Researcher: The target is NAD kinase from Syntrophomonas wolfei subsp. wolfei: MKIILVNNRFKENTEKKAQEIAGQLSALNVEVIIDNGLDEPYAGTVDFIMVLGGDGTMLRAARRYGQRAIPVLGVNMGTVGFLSNIEINELAEYLPLILREEYSLEARMMLEVAVFQQQSLLTRVFCLNELLLRSNSPRMLSFALEISGQKLEPYRGDGLIVSTTTGSTAYSLSAGGPIADPQLDAFIVTPVASHIINKRPLVVSPEREISLHLLEEREAIIGIDGQIKMDFGAENRVLIKRAPHPLLMVNLKAKPFFTSIDRSLQRQ

The starting antibody Fv, with heavy (HC) and light (LC) chains each numbered sequentially, is: VH: EVQLVQSGAEVKKPGASVKVSCKASGYTFTSYAIHWVRQAPGQGLEWIGGINTYTGDTTYRRKFQGRVTMTADTSTSTVYMELSSLRSEDTAVYYCARDEGYYDYLSGTFDYWGQGTLVTVSS VL: DVQVTQSPSSLSASVGDRVTITCRSSQSLVYSEGNTYLSWYLHKPGKAPQLLIYDVSNRFSGVPDRFSGSGSGTDFTLTISSLQPEDFATYYCLQATHFPLTFGQGTKVEIK

Structure prediction before any mutation:
Amino acid sequence: MKIILVNNRFKENTEKKAQEIAGQLSALNVEVIIDNGLDEPYAGTVDFIMVLGGDGTMLRAARRYGQRAIPVLGVNMGTVGFLSNIEINELAEYLPLILREEYSLEARMMLEVAVFQQQSLLTRVFCLNELLLRSNSPRMLSFALEISGQKLEPYRGDGLIVSTTTGSTAYSLSAGGPIADPQLDAFIVTPVASHIINKRPLVVSPEREISLHLLEEREAIIGIDGQIKMDFGAENRVLIKRAPHPLLMVNLKAKPFFTSIDRSLQRQ
Amino acid sequence: EVQLVQSGAEVKKPGASVKVSCKASGYTFTSYAIHWVRQAPGQGLEWIGGINTYTGDTTYRRKFQGRVTMTADTSTSTVYMELSSLRSEDTAVYYCARDEGYYDYLSGTFDYWGQGTLVTVSS
Amino acid sequence: DVQVTQSPSSLSASVGDRVTITCRSSQSLVYSEGNTYLSWYLHKPGKAPQLLIYDVSNRFSGVPDRFSGSGSGTDFTLTISSLQPEDFATYYCLQATHFPLTFGQGTKVEIK
């Protein structure tokens, strides 16, 4: 059995704990690859991914490995987020179940994002939460949104968010988007500080293709999961689709989504 | 308009503690981490640590581990840094700064800064 | 700890001059998905530091076009294409790819 341990580069105790867990697993004849983000993603066959950290560490793991249909377990190293399943001090209790593959999987939709310069593909990335288009200056953007070839009236404002249902509790929520059940597949399109009063958030079928481009020369940024940033100008466009594969999240311990919302909203 | 406003200057004796506040406004407080950076007289900038304002998780530079405590009060949108067992070499201007990273993903890019708080430790 | 060394430590220049400051890291600053967490700050006495450049080359919102960043791996450069009177300050690079976060020692730019 081969496992990837994904951890955070900043938390010294997370690194130390990852080495301890790797040692324990090696004693059980489990081969362990540690991914702290400093090396290229492991390209070989892997049976399981264990994320040691919070939602941000899970987002990186999802972008690196989410299209490979590998089970991913979130292990909380602190306060519980939306994407963790078990606590670090519970790992020894659940490890026999992990090794016997006695767990259920929850599928979470991902986005496929393709950025073009004119007709040329610059990059293709995947994301779990959202794509953010935003202004990189004090000036507003003027931009076009197309949904499956249907051109909407131009947008004017600070930007736009295209999120998954998993991402509905992230930037989209702060910008006025709805909370969505992450078991649903949908795009949530949320304007950011729109100057056009009738531009409401949209919930869109996952079978649609979403296209964005600027209508004026402006400095803009495309953000992916709040972690990857790319310059975006009038010569660029972005195409967004449902990714070919969902993230396969391991469920060992019940984590009621709606109870978690109440706690998160109270912290707002 | 993003603003970070810090508490006023402090004079302390060696062995005491100091608690500096940093009040945030103009953005969703719990969406961004806060870091602390100091500058001793005639020296460069030195990173102390950071706090995730949503989870309360902290990360400290090793030399400050055990002497520094960072906390966040979401009801007032305020972060606190307490430094204990003060020494004369802790005399510095202390800055809070916002990490532009979202959630617990720390980018370590400090887009907005507080005005600074002078802490003087004199024996 | 990753060492970050700036060069020069100080310089004197006239308004209109092109100014170049280098930042060298003891280890590669390339992270996941090509992210390179190297940023540049301007600091004037009695004022808060200000972000100029993030991710090596991206200008922060509101920063004038005369500021640009470049480099890769371990070697990075901040360029001021035409120095202005308000650019008299100390400049710092920061690496955030590796724990702990480390600043360069600073470069003081003085107007002749």

Modeller: All structures and changes in binding here are computed, not measured.

Researcher: What comes of HC serine 31 to aspartate, asparagine 52 to serine and glycine 101 to serine?

Modeller: The design ranks about level, so the start remains the working design. HC Asp31 packs against target Tyr171 and hydrogen-bonds to Ser174, which serine only grazed. The other two positions still lack steady contacts, and HC Tyr54 leaves target Arg267.

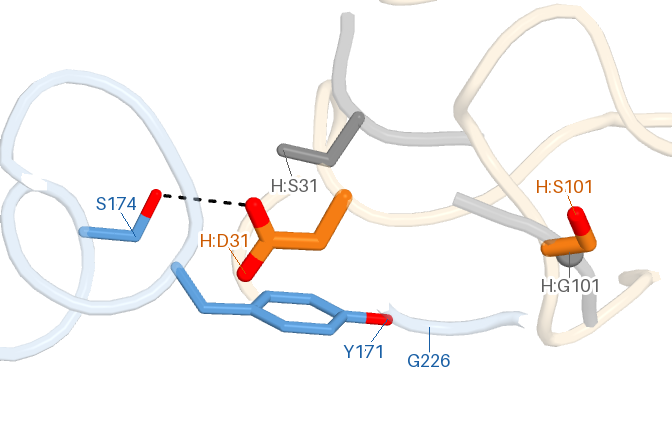
HC serine 31 to aspartate and glycine 101 to serine with target Tyr171, Ser174 and Gly226; old side chains are gray, new ones orange and target residues blue. The close-ups each come from a single predicted structure, whose polar contacts are dashed; only those that persist from model to model count as bonds in the text.

Researcher: And HC threonine 59 to tyrosine and glycine 101 to serine, with LC leucine 101 to arginine?

Modeller: That ranks far worse and is dropped. HC Tyr59 gains packing on target Phe10 and Lys11, but LC Arg101 loses leucine's contact with Phe10, and the HC Asp57 salt bridge to Lys11 breaks. Charge may be unwelcome beside that aromatic ring.

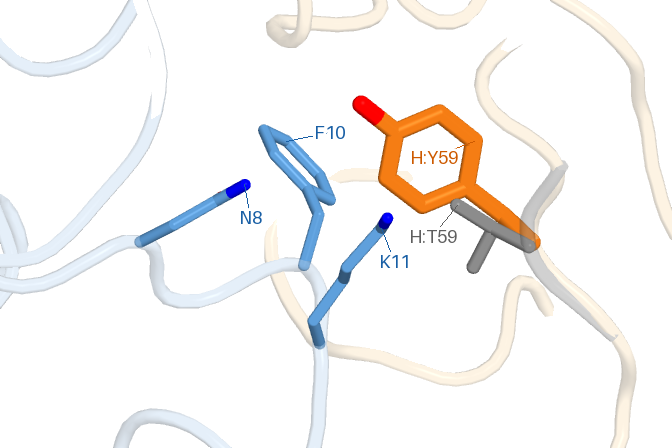
HC threonine 59 to tyrosine near target Asn8, Phe10 and Lys11, with the old binder overlaid on the new pose.

Researcher: What about HC glycine 101 to serine and leucine 106 to tryptophan?

Modeller: The pair is predicted to strengthen binding and is carried forward. In CDR-H3, tryptophan keeps leucine's packing on target Phe10 and backbone bond to Arg9, while serine makes no steady contact. Neighboring HC Tyr102 gains contacts with target Leu59 and Asn129, so the loop may sit better, though neither substitution can take sole credit.

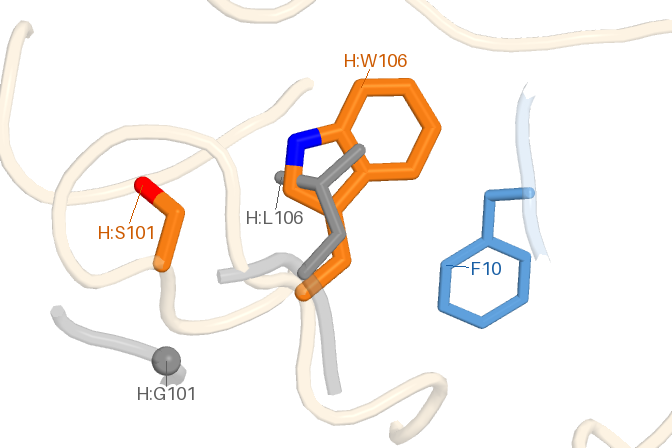
HC leucine 106 to tryptophan and glycine 101 to serine, with target Phe10.

Researcher: How do HC glutamate 100 to glutamine, HC tyrosine 102 to asparagine and LC tyrosine 54 to threonine fare?

Modeller: They rank far worse and are discarded. HC Tyr102 lay against target Leu59, Ala170, Tyr171, Asp225 and Gly226 and hydrogen-bonded to Asn129 and Glu130. The smaller asparagine holds none of these, probably a major cost. HC Gln100 also trades a salt bridge with target Lys229 for a hydrogen bond, while LC position 54 loses only glancing contacts.

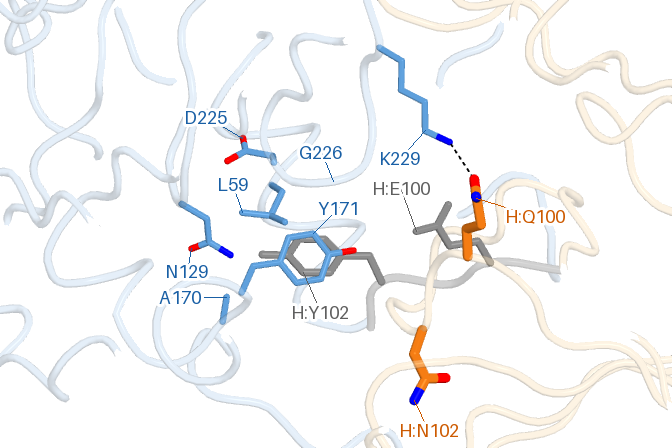
HC tyrosine 102 to asparagine and glutamate 100 to glutamine, with target residues including Leu59, Asn129, Tyr171 and Lys229.

Researcher: And HC threonine 30 to glutamine, HC tyrosine 105 to leucine and LC alanine 96 to glutamine?

Modeller: Predicted binding weakens greatly, so the working design stands. HC Leu105 loses tyrosine's packing and hydrogen bond with target Gln227, LC Gln96 loses alanine's backbone bond to target Arg9, and HC position 30 stays peripheral. The pose also shifts, making blame hard to assign.

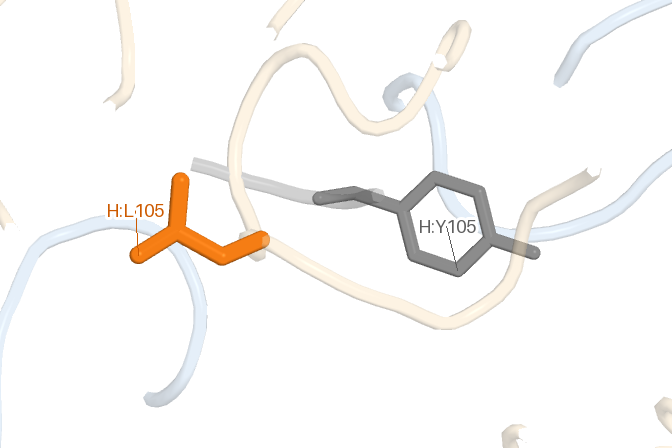
HC tyrosine 105 to leucine, with the old binder overlaid on the new pose.

Researcher: What of HC serine 31 to aspartate, threonine 59 to tyrosine and tryptophan 106 to leucine, plus LC asparagine 35 to histidine?

Modeller: This ranks slightly better and becomes the working design. HC Tyr59, in CDR-H2, rests against target Phe10 and Lys11, which threonine hardly reached. That may outweigh the lost hydrogen bond from LC position 35 to target Gln227. HC Leu106 keeps tryptophan's contacts, and HC Asp31 has no steady partner.

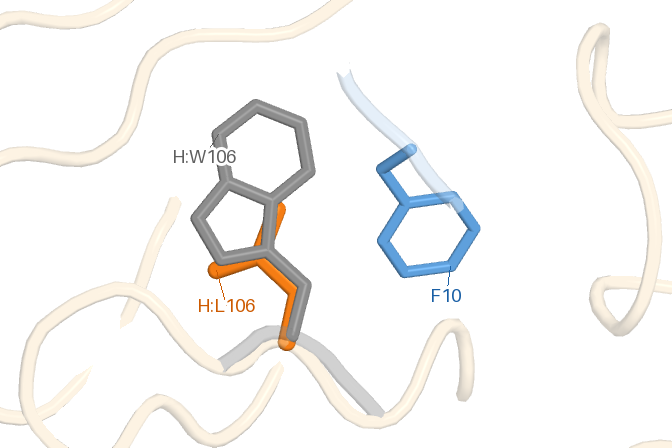
HC tryptophan 106 to leucine beside target Phe10.

Researcher: And HC aspartate 99 to glycine with LC histidine 35 to asparagine?

Modeller: The ranking hardly moves, and neither is kept. LC Asn35 restores the bond to target Gln227's backbone, but LC Tyr31 stops packing against target Asn36. HC position 99 has no steady contact either way.

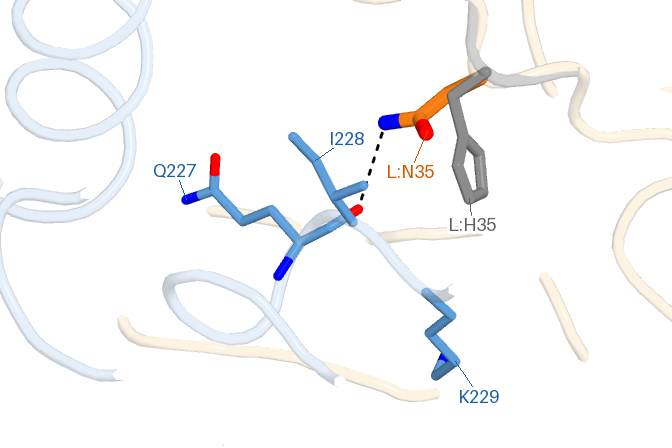
LC histidine 35 to asparagine beside target Gln227, Ile228 and Lys229.

Researcher: Suppose LC histidine 35 to asparagine accompanies HC threonine 55 to aspartate and glycine 56 to serine?

Modeller: Predicted binding is about the same, leaving the working design unchanged. The bond to target Gln227 returns, HC Asp55 meets target Thr79 as threonine did, and HC Ser56 only brushes target Arg267. LC Asp65 approaches target Glu219, where repulsion could offset any gain.

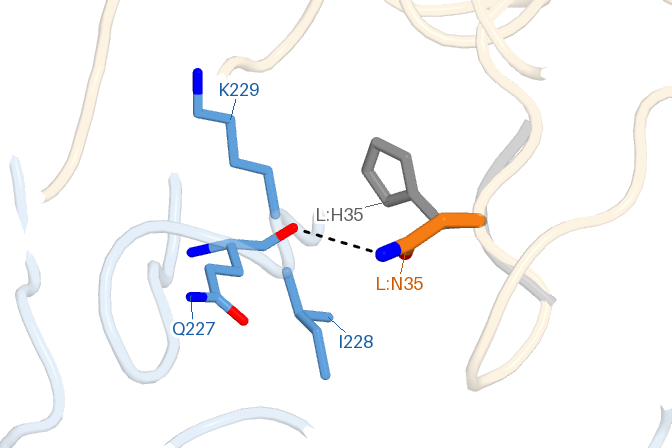
LC histidine 35 to asparagine, with target Gln227, Ile228 and Lys229.

Researcher: What about HC tyrosine 54 to glutamine, HC tyrosine 103 to asparagine and LC serine 32 to threonine?

Modeller: That design ranks far worse and is set aside. HC Gln54 and LC Thr32 preserve their predecessors' contacts. HC Asn103, however, loses tyrosine's packing on target Asp55, and HC Tyr102 lets go of target Leu59, Asn129 and Glu130. The ring at HC position 103 may help hold its neighbor in place.

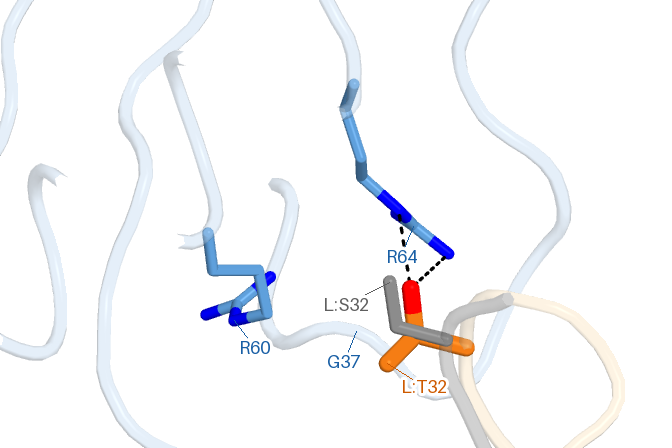
LC serine 32 to threonine beside target Gly37, Arg60 and Arg64.

Researcher: And HC tyrosine 105 to glutamine, with LC histidine 35 to arginine and histidine 98 to phenylalanine?

Modeller: They are predicted to weaken binding sharply and are dropped. Previously HC Tyr105 engaged target Gln227 and LC His98 lay against target Leu38. The new pose is too uncertain for its contacts to explain the result.

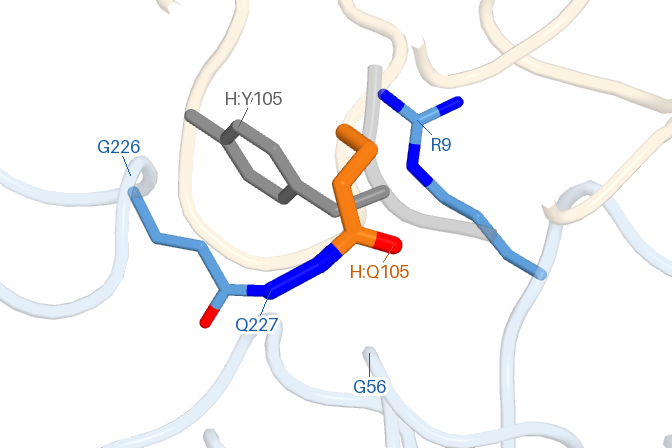
HC tyrosine 105 to glutamine, with target Arg9, Gly56, Gly226 and Gln227.

Researcher: How about HC threonine 109 to tyrosine, with LC histidine 35 to asparagine, asparagine 58 to threonine and histidine 98 to glutamine?

Modeller: Together they rank slightly better and enter the working design. LC Asn35 regains its bond to target Gln227, though that brought no net benefit earlier. HC Tyr109 now grazes target Lys229, which gains a hydrogen bond from HC Ser107. LC Thr58 stays marginal, and LC Gln98 still meets target Leu38. No single cause is isolated.

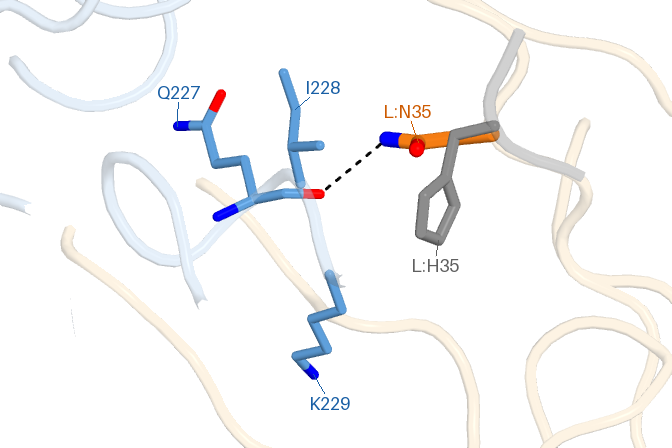
LC histidine 35 to asparagine near target Gln227, Ile228 and Lys229.

Researcher: And HC leucine 106 to methionine with LC threonine 58 to arginine?

Modeller: It is roughly a tie, so neither stays. LC Arg58 gains a salt bridge to target Asp231 and packing on Lys229. HC Met106 keeps target Phe10 but loses the backbone bond to Arg9, and HC Tyr105 and Ser107 lose hydrogen bonds too, perhaps cancelling the gain.

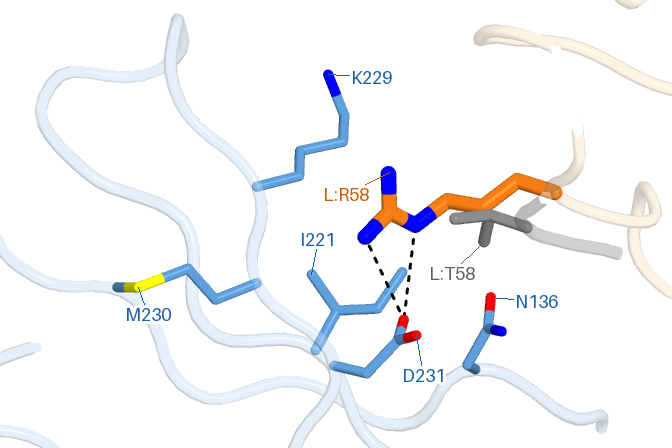
LC threonine 58 to arginine, with target residues including Lys229 and Asp231.

Researcher: What follows from HC threonine 30 to aspartate, HC tyrosine 103 to phenylalanine and LC glutamine 98 to histidine?

Modeller: Predicted binding holds steady, and the working design stands. HC Phe103 keeps target Asp55 and adds Leu59 and Ala170, suggesting the hydroxyl is dispensable. HC Asp30 settles against target Arg267 and LC His98 retains target Leu38, but HC Arg62 loses its salt bridge to target Glu12.

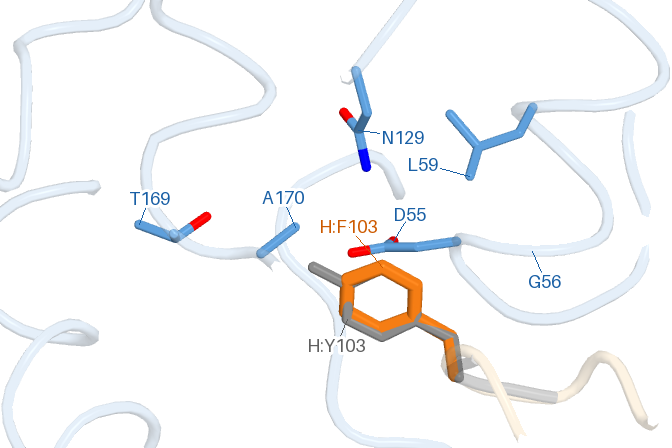
HC tyrosine 103 to phenylalanine, with target residues including Asp55, Leu59 and Ala170.

Researcher: And HC serine 101 to proline with LC glutamine 98 to histidine?

Modeller: This ranks worse and is not kept. Histidine preserves packing on target Leu38, while proline loses serine's faint contact with target Tyr171. Backbone bonds from HC Leu106 to target Arg9 and from LC Arg59 to target Asn136 disappear. Proline's rigidity may strain CDR-H3.

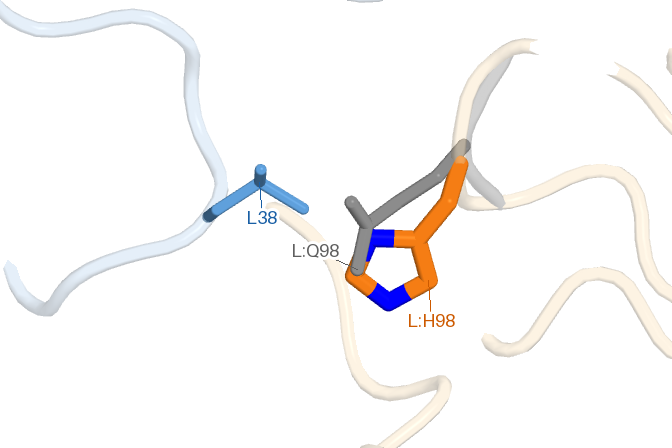
LC glutamine 98 to histidine beside target Leu38.

Researcher: Which design is best overall?

Modeller: The working design, carrying HC Asp31, Tyr59, Ser101 and Tyr109 with LC Thr58 and Gln98. It ranks far better than the start, with a confidently predicted interface: VH: EVQLVQSGAEVKKPGASVKVSCKASGYTFTDYAIHWVRQAPGQGLEWIGGINTYTGDTYYRRKFQGRVTMTADTSTSTVYMELSSLRSEDTAVYYCARDESYYDYLSGYFDYWGQGTLVTVSS VL: DVQVTQSPSSLSASVGDRVTITCRSSQSLVYSEGNTYLSWYLHKPGKAPQLLIYDVSTRFSGVPDRFSGSGSGTDFTLTISSLQPEDFATYYCLQATQFPLTFGQGTKVEIK

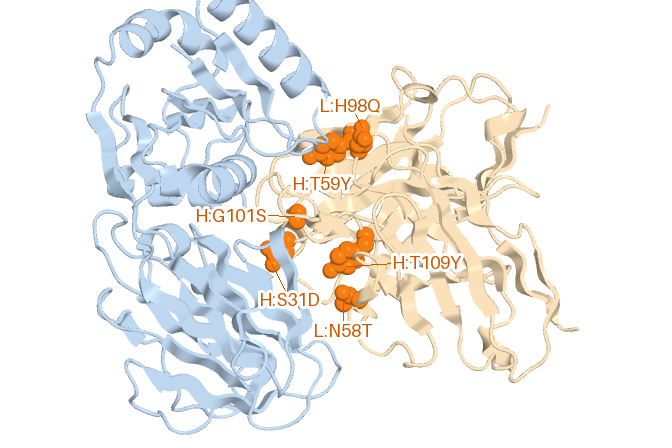
The final complex, with the target pale blue, the binder pale orange and side chains that differ from the start as orange spheres.

Researcher: What does this target want from a binder?

Modeller: The predictions favor an aromatic CDR-H3: HC Tyr102 for packing and hydrogen bonds, tyrosine or phenylalanine at HC position 103, and HC Tyr105 against target Gln227. Around target Phe10 they favor hydrophobic groups, including HC Tyr59 and LC Leu101, while HC position 106 tolerates leucine, tryptophan or methionine.

HC Glu100 and LC Glu33 pair with target Lys229 and Arg63. HC Asp104 and LC Tyr31 make extensive contacts, though neither is varied.

Since substitutions come in groups, the cautions are inferences: avoid removing those CDR-H3 rings, placing arginine at LC position 101 or putting proline at HC position 101.